The target was a bacterial helix-turn-helix transcriptional regulator.

Target sequence: MAMSRTLFFSRLKSLTGKAPQEFIRLIRLQNAAELLKNGYSVSDASIQSGFANSKYFSSLFKKTFGVQPSKFQHPD

Starting binder sequence: PPSPEEQWMELLGDLVEVALKAQDAGDAAELARLRARFEARYRRIESHLRENGLITDKKLEAIEFVRSEFEATIAEQERAVAAQ

Predicted starting complex, target first:
Amino acid sequence: MAMSRTLFFSRLKSLTGKAPQEFIRLIRLQNAAELLKNGYSVSDASIQSGFANSKYFSSLFKKTFGVQPSKFQHPD
Amino acid sequence: PPSPEEQWMELLGDLVEVALKAQDAGDAAELARLRARFEARYRRIESHLRENGLITDKKLEAIEFVRSEFEATIAEQERAVAAQ
Repeated sequence: MAMSRTLFFSRLKSLTGKAPQEFIRLIRLQNAAELLKNGYSVSDASIQSGFANSKYFSSLFKKTFGVQPSKFQHPD
Repeated sequence: PPSPEEQWMELLGDLVEVALKAQDAGDAAELARLRARFEARYRRIESHLRENGLITDKKLEAIEFVRSEFEATIAEQERAVAAQ
């Protein structure tokens, strides 16, 4: 019986200093980054990773990864 | 490019994502893939922390906590699949 998601993220916040919504946002952005690496458009990556607004997504992506999604590239 | 400390949080988020996916897994093949993926992600975080001199008690505690929750969740799902 795994602990509740609330308790899980509360303990993560205690250990890392990051609130639960920050972890959910990070997960969504990481899913989006993977989609971009696989050739999805910025708009599709935003939508499929759970963001309603591509402009907000692009801003948050840049804040998190240091580059805009349109400049994100496949690793070689 | 993100600093090694910023990358630590990205890698931890990736690990957490795998642990959350285990809650929704419905068949043995999916569970086996999640175990392998979790192990690979866990090793990647350990290597990252070691290579960059970022190992702390709190960071180790965090990844061990996520592992403990993943293992409890995946064992529960494996039991549910076995009961089908």

All structures and binding outcomes here were computed, and none was measured.

## Variant 1: Y42→F

The substitution Y42→F was made in binder helix 2, where the tyrosine had no steady contact with the target. Predicted binding was essentially unchanged, and the parent sequence, the best design so far, was kept. F42 also stayed clear of the target, so the lost hydroxyl apparently contributed little.

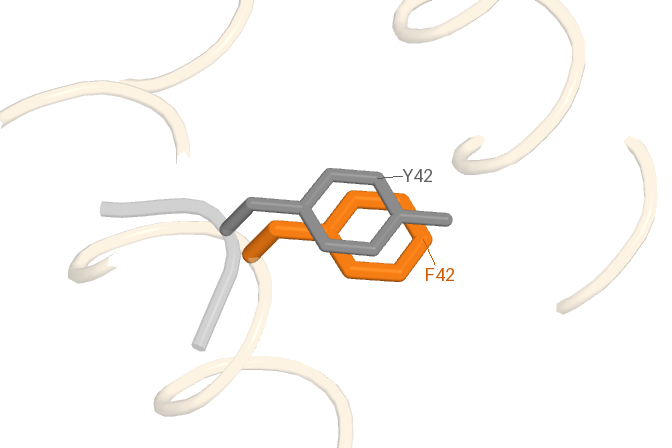
Y42→F, with no target residue near enough to draw; close-ups show the old side chain in gray, the new one in orange and target residues in blue. The close-ups each come from a single predicted structure, whose polar contacts are dashed; the text goes by what most predictions agree on, which may be fewer bonds.

## Variant 2: G13→A

G13, in binder helix 1, only grazed target I27. With G13→A in place, the target was predicted to be engaged far better, and this became the parent sequence. A13 rested against target L26. Binder V16 and L20 gained contacts with target L12 and F8, respectively, and binder D24 formed a salt bridge with target R5. The methyl group probably filled a small hydrophobic gap, and alanine also favors a helix more than glycine does.

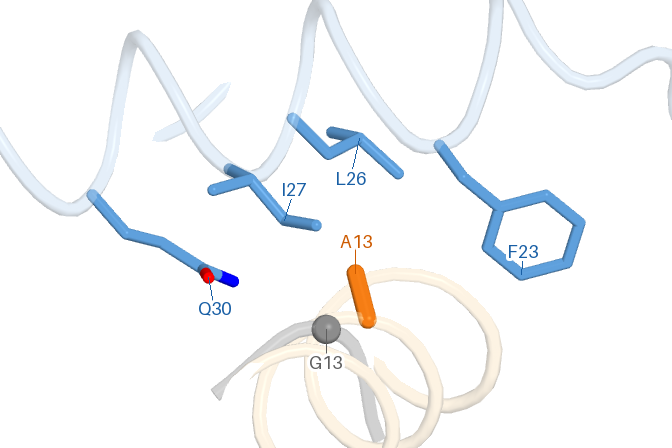
G13→A with target F23, L26, I27 and Q30.

## Variant 3: A28→P

Next came A28→P, at a helix 2 position with no lasting target contact. The variant was modelled to bind about as tightly as the parent sequence and was not adopted. P28 remained off the interface. Binder L20 lost touch with target F8 and F9, and the salt bridge from binder D24 to target R5 disappeared, suggesting that these contacts were dispensable.

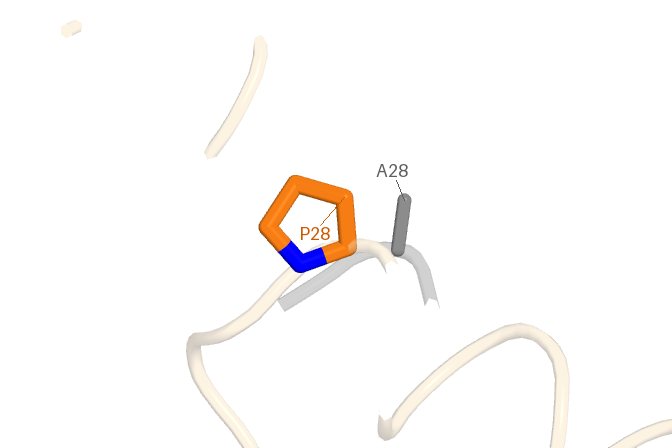
A28→P, with no target residue within drawing range.

## Variant 4: A62→L

A62→L replaced a helix 3 alanine that lay against target L15. The predicted effect was strongly unfavorable, and A62 was retained. The variant could not be placed reliably on the target, so its contacts were unknown. Leucine may have been too bulky for a spot where the two proteins sat close together.

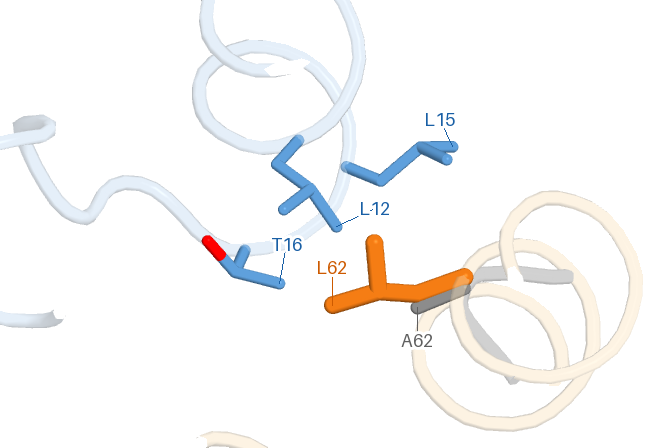
A62→L, laid onto the parent's pose, with target L12, L15 and T16.

## Variant 5: A72→I

In helix 3, A72 touched target M1 and was changed by A72→I. Computed binding stayed about level, so the parent sequence stood. I72 met target A2 instead, and binder M9 gained a contact with target T16. Extra hydrophobic bulk beside the target's probably flexible N-terminus seemed to offer little.

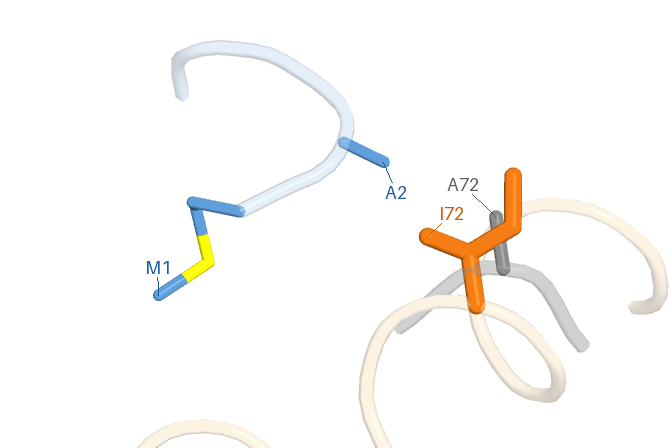
A72→I with target M1 and A2.

## Variant 6: L12→E

Binder L12, in helix 1, leaned on target F23. With L12→E, predicted engagement was far worse, and the substitution was dropped. No dependable bound arrangement emerged. The likely cause was the loss of a hydrophobic partner for the aromatic ring, together with the cost of burying a charge beside it.

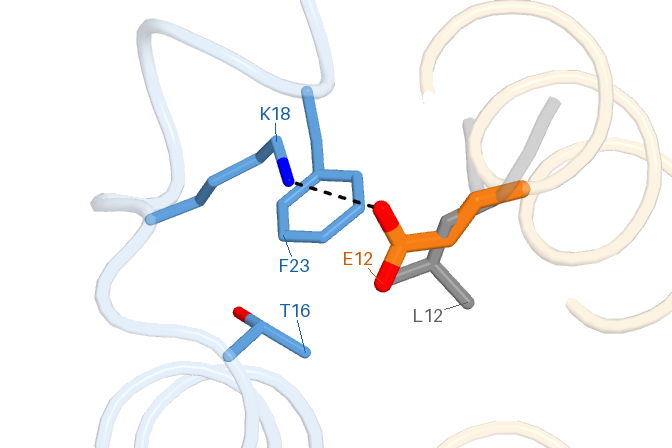
Binder L12→E with target T16, K18 and F23.

## Variant 7: E76→R

E76→R reversed the charge of a helix 3 residue that only brushed target M1 and A2. The variant was expected to bind about as well as the parent sequence, which was kept. R76 brushed the same residues, while binder P2 picked up a contact with target F65. Charge appeared to matter little at this edge of the interface.

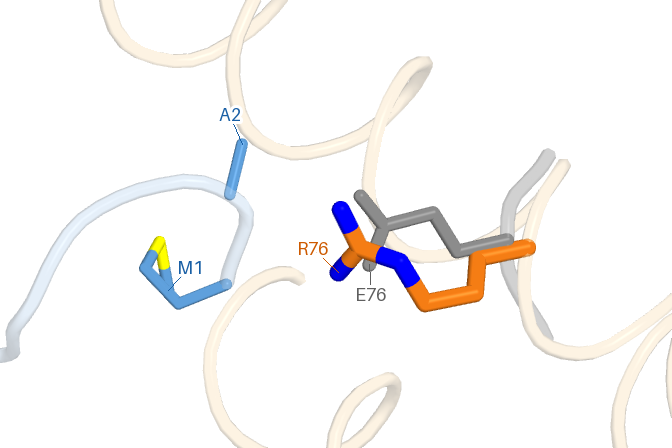
E76→R with target M1 and A2.

## Variant 8: D24→L

D24→L replaced the helix 1 aspartate that formed a salt bridge with target R5. It had no appreciable predicted effect and was not carried forward. L24 found no steady partner, and binder L20 lost its contact with target F9. The bridge was probably worth little, as is common for ion pairs exposed to water.

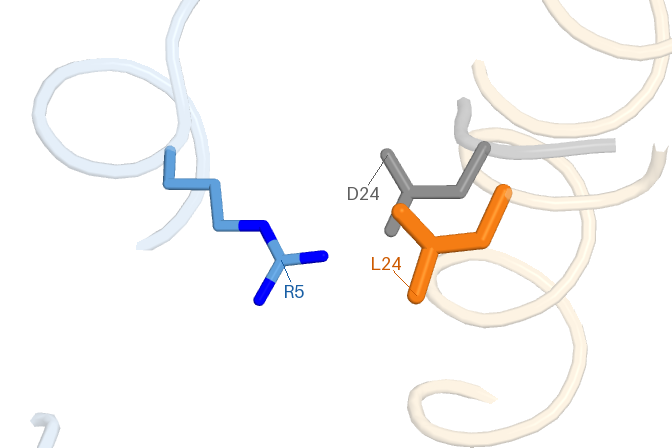
D24→L with target R5.

## Variant 9: A72→V

The binder alanine next to target M1 was changed again, by A72→V. Predicted binding held about steady, and alanine stayed. V72 made only glancing contact with target A2. As with isoleucine, a branched side chain seemed to find no pocket to fill here.

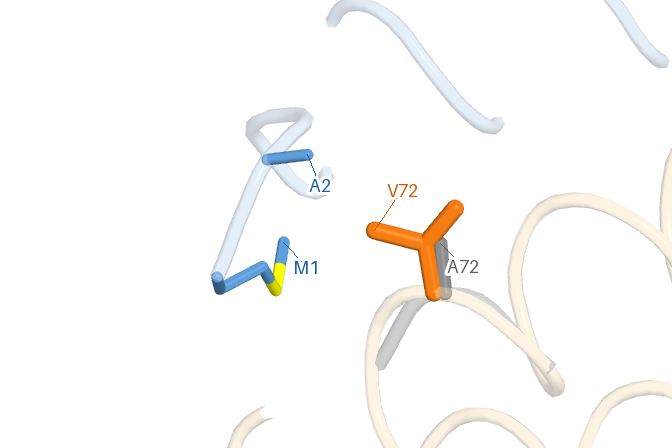
A72→V with target M1 and A2.

## Variant 10: E76→Y

Binder E76 sat just within reach of target M1 and A2. With E76→Y, the modelled engagement roughly matched that of the parent sequence, which remained in place. The tyrosine made no persistent target contact, presumably because no surface lay close enough to hold its ring.

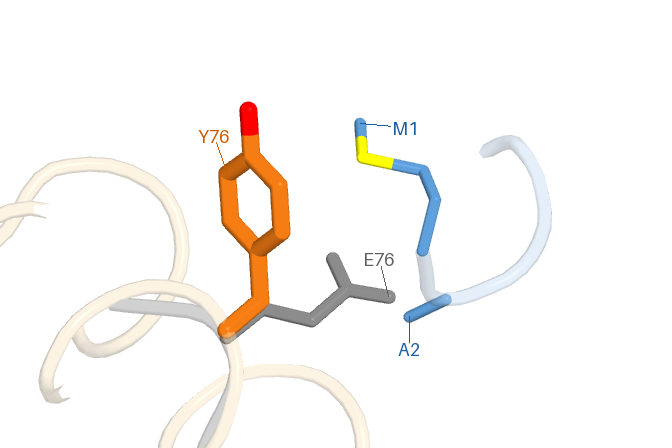
E76→Y with target M1 and A2.

## Variant 11: A13→F

A13→F enlarged the binder residue resting against target L26. The result was predicted to be a far looser binder and was discarded. F13 reached target F23 as well as L26, but binder M9 lost target F23, binder V16 lost target F9, and binder E10 lost its backbone hydrogen bond to target Q30. The ring probably pushed helix 1 out of position at a site with room for only a small side chain.

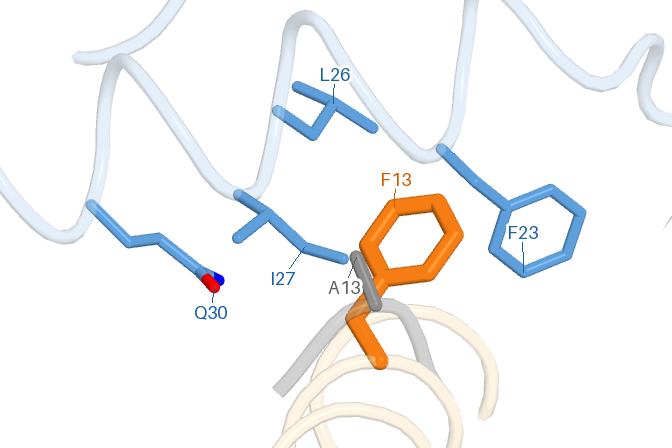
A13→F with target F23, L26, I27 and Q30.

## Variant 12: E76→Q

E76→Q removed the charge from the binder residue skimming target M1 and A2. The predicted effect was negligible, and the parent sequence was unchanged. Q76 kept the same faint contacts. Acidic, basic, aromatic and neutral polar residues all fared alike here, which suggested that the position contributed little.

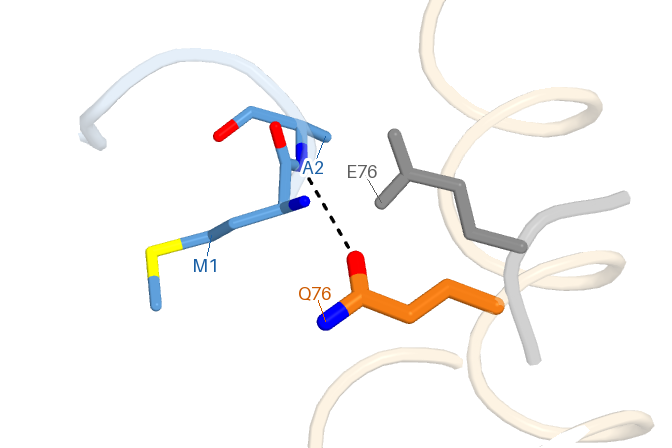
E76→Q with target M1 and A2.

## Variant 13: E17→N

The substitution E17→N was made in helix 1, where the glutamate lay against target I27. Predicted binding improved, and the variant became the parent sequence. N17 kept the I27 contact and hydrogen-bonded to target N31, while binder K21 formed a salt bridge with target E34. Binder V16 lost target L12, and binder L20 lost target F8 and F9. The shorter, neutral amide probably suited the boundary between hydrophobic I27 and polar N31, and removing a negative charge near target E34 may also have helped.

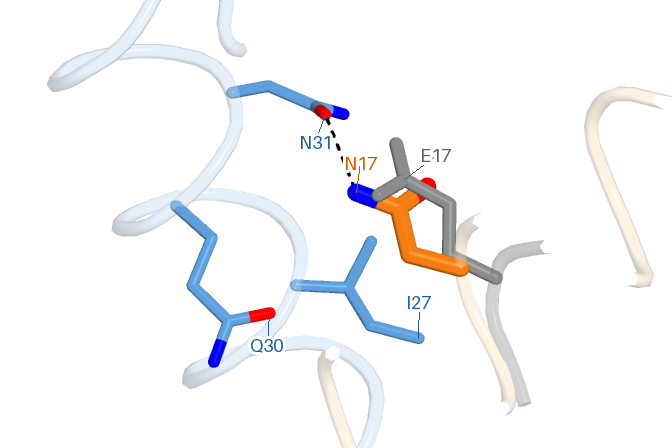
E17→N with target I27, Q30 and N31.

## Variant 14: D14→L and E69→Q

Binder D14, in helix 1, made a backbone hydrogen bond to target Q30. Binder E69, in helix 3, hydrogen-bonded to the backbone of target A2 and M3 and lay against M3 and F8. With D14→L and E69→Q together, the target was predicted to be engaged better, and both entered the parent sequence. Those hydrogen bonds gave way to packing: L14 against target Q30, and Q69 against target M1, M3 and F8. Shedding charges that are costly to bury may have helped, but neither substitution was tested alone, so the gain could not be assigned to either.

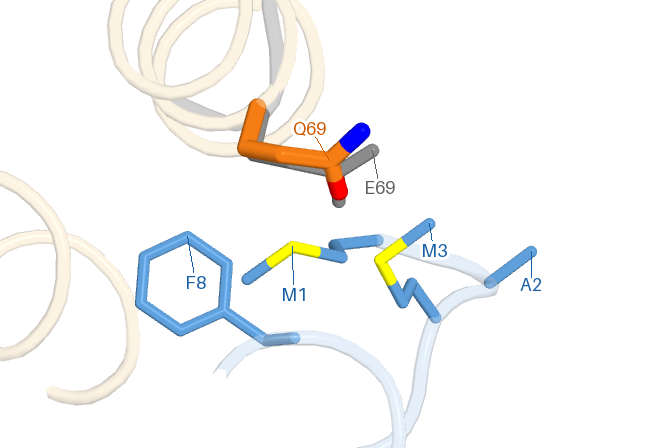
E69→Q with target M1, A2, M3 and F8.

## Variant 15: Q23→E

Q23→E altered a helix 1 residue that touched target M1 and hydrogen-bonded to target R5. The variant was computed to bind about as tightly as the parent sequence, and Q23 was kept. E23 formed a salt bridge with R5 but no longer touched M1, and binder E10 gained a contact with target T64. As at binder position 24, pairing a charge with R5 brought no evident advantage.

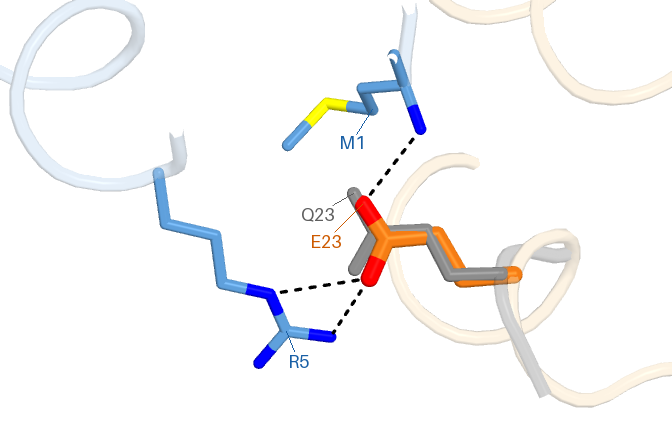
Q23→E with target M1 and R5.

## Variant 16: E10→P and A62→L

E10→P and A62→L were combined. Binder E10 had made a backbone hydrogen bond to target Q30, and binder A62 had rested on target L15. The pair was predicted to be unfavorable and was not adopted.

P10 kept the hydrogen bond and also pressed against Q30, while L62 touched target L15 and T16. Binder P2, M9 and V16 gained contacts with target F65, T16 and L12, respectively. However, V16 lost target F9 and I27, and binder N17 lost its bond to target N31. Leucine may have shifted the binder, consistent with variant 4, although proline could also have disturbed helix 1.

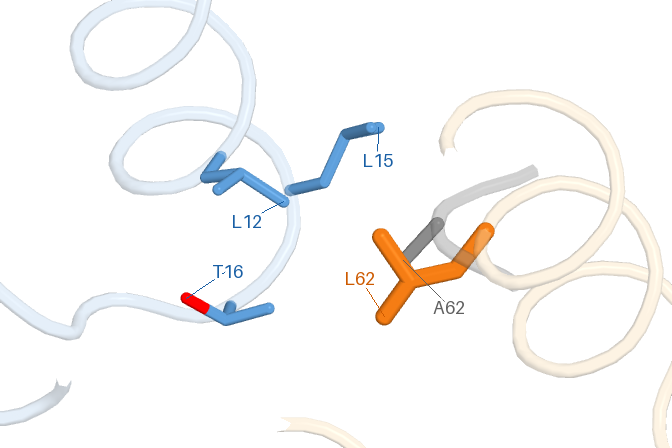
A62→L with target L12, L15 and T16.

## Best design and what the target favored

The best design was variant 14, carrying G13→A, D14→L, E17→N and E69→Q. It had a confidently modelled interface and was predicted to bind far better than the starting design.

Final sequence: PPSPEEQWMELLALLVNVALKAQDAGDAAELARLRARFEARYRRIESHLRENGLITDKKLEAIEFVRSQFEATIAEQERAVAAQ

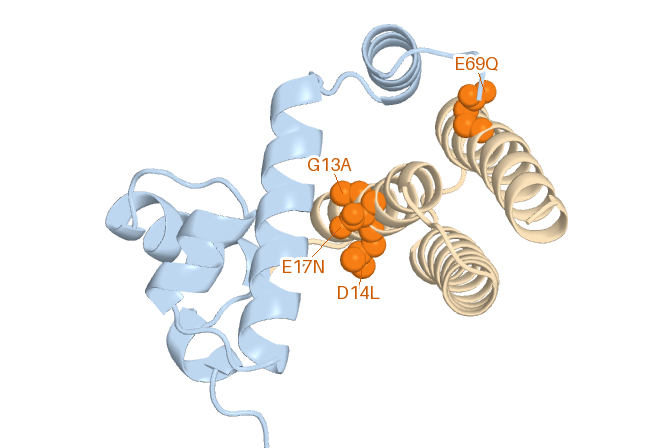
The final complex, with the target in pale blue, the binder in pale orange and side chains that differ from the start as orange spheres.

The predictions favored a close hydrophobic fit along binder helices 1 and 3. In helix 1, M9 and L12 covered target F23, A13 met target L26, and V16 met target F8, F9 and I27. In helix 3, E61 and A62 lay against target L15, and F65 contacted target M3, F8, R11, L12 and L15. Of these binder positions, only 12, 13 and 62 were varied: 12 favored leucine over a charge, while 13 and 62 did best with alanine.

Around this core, the predictions favored a short neutral amide at binder position 17, facing target N31, with binder K21 reaching target E34. Uncharged residues at binder positions 14 and 69 were favored as a pair. Ion pairs with target R5 seemed optional, and the substitutions tried at binder positions 28, 42, 72 and 76 made little difference. The things to avoid, by these predictions, were a negative charge against target F23 and bulky side chains at binder positions 13 and 62.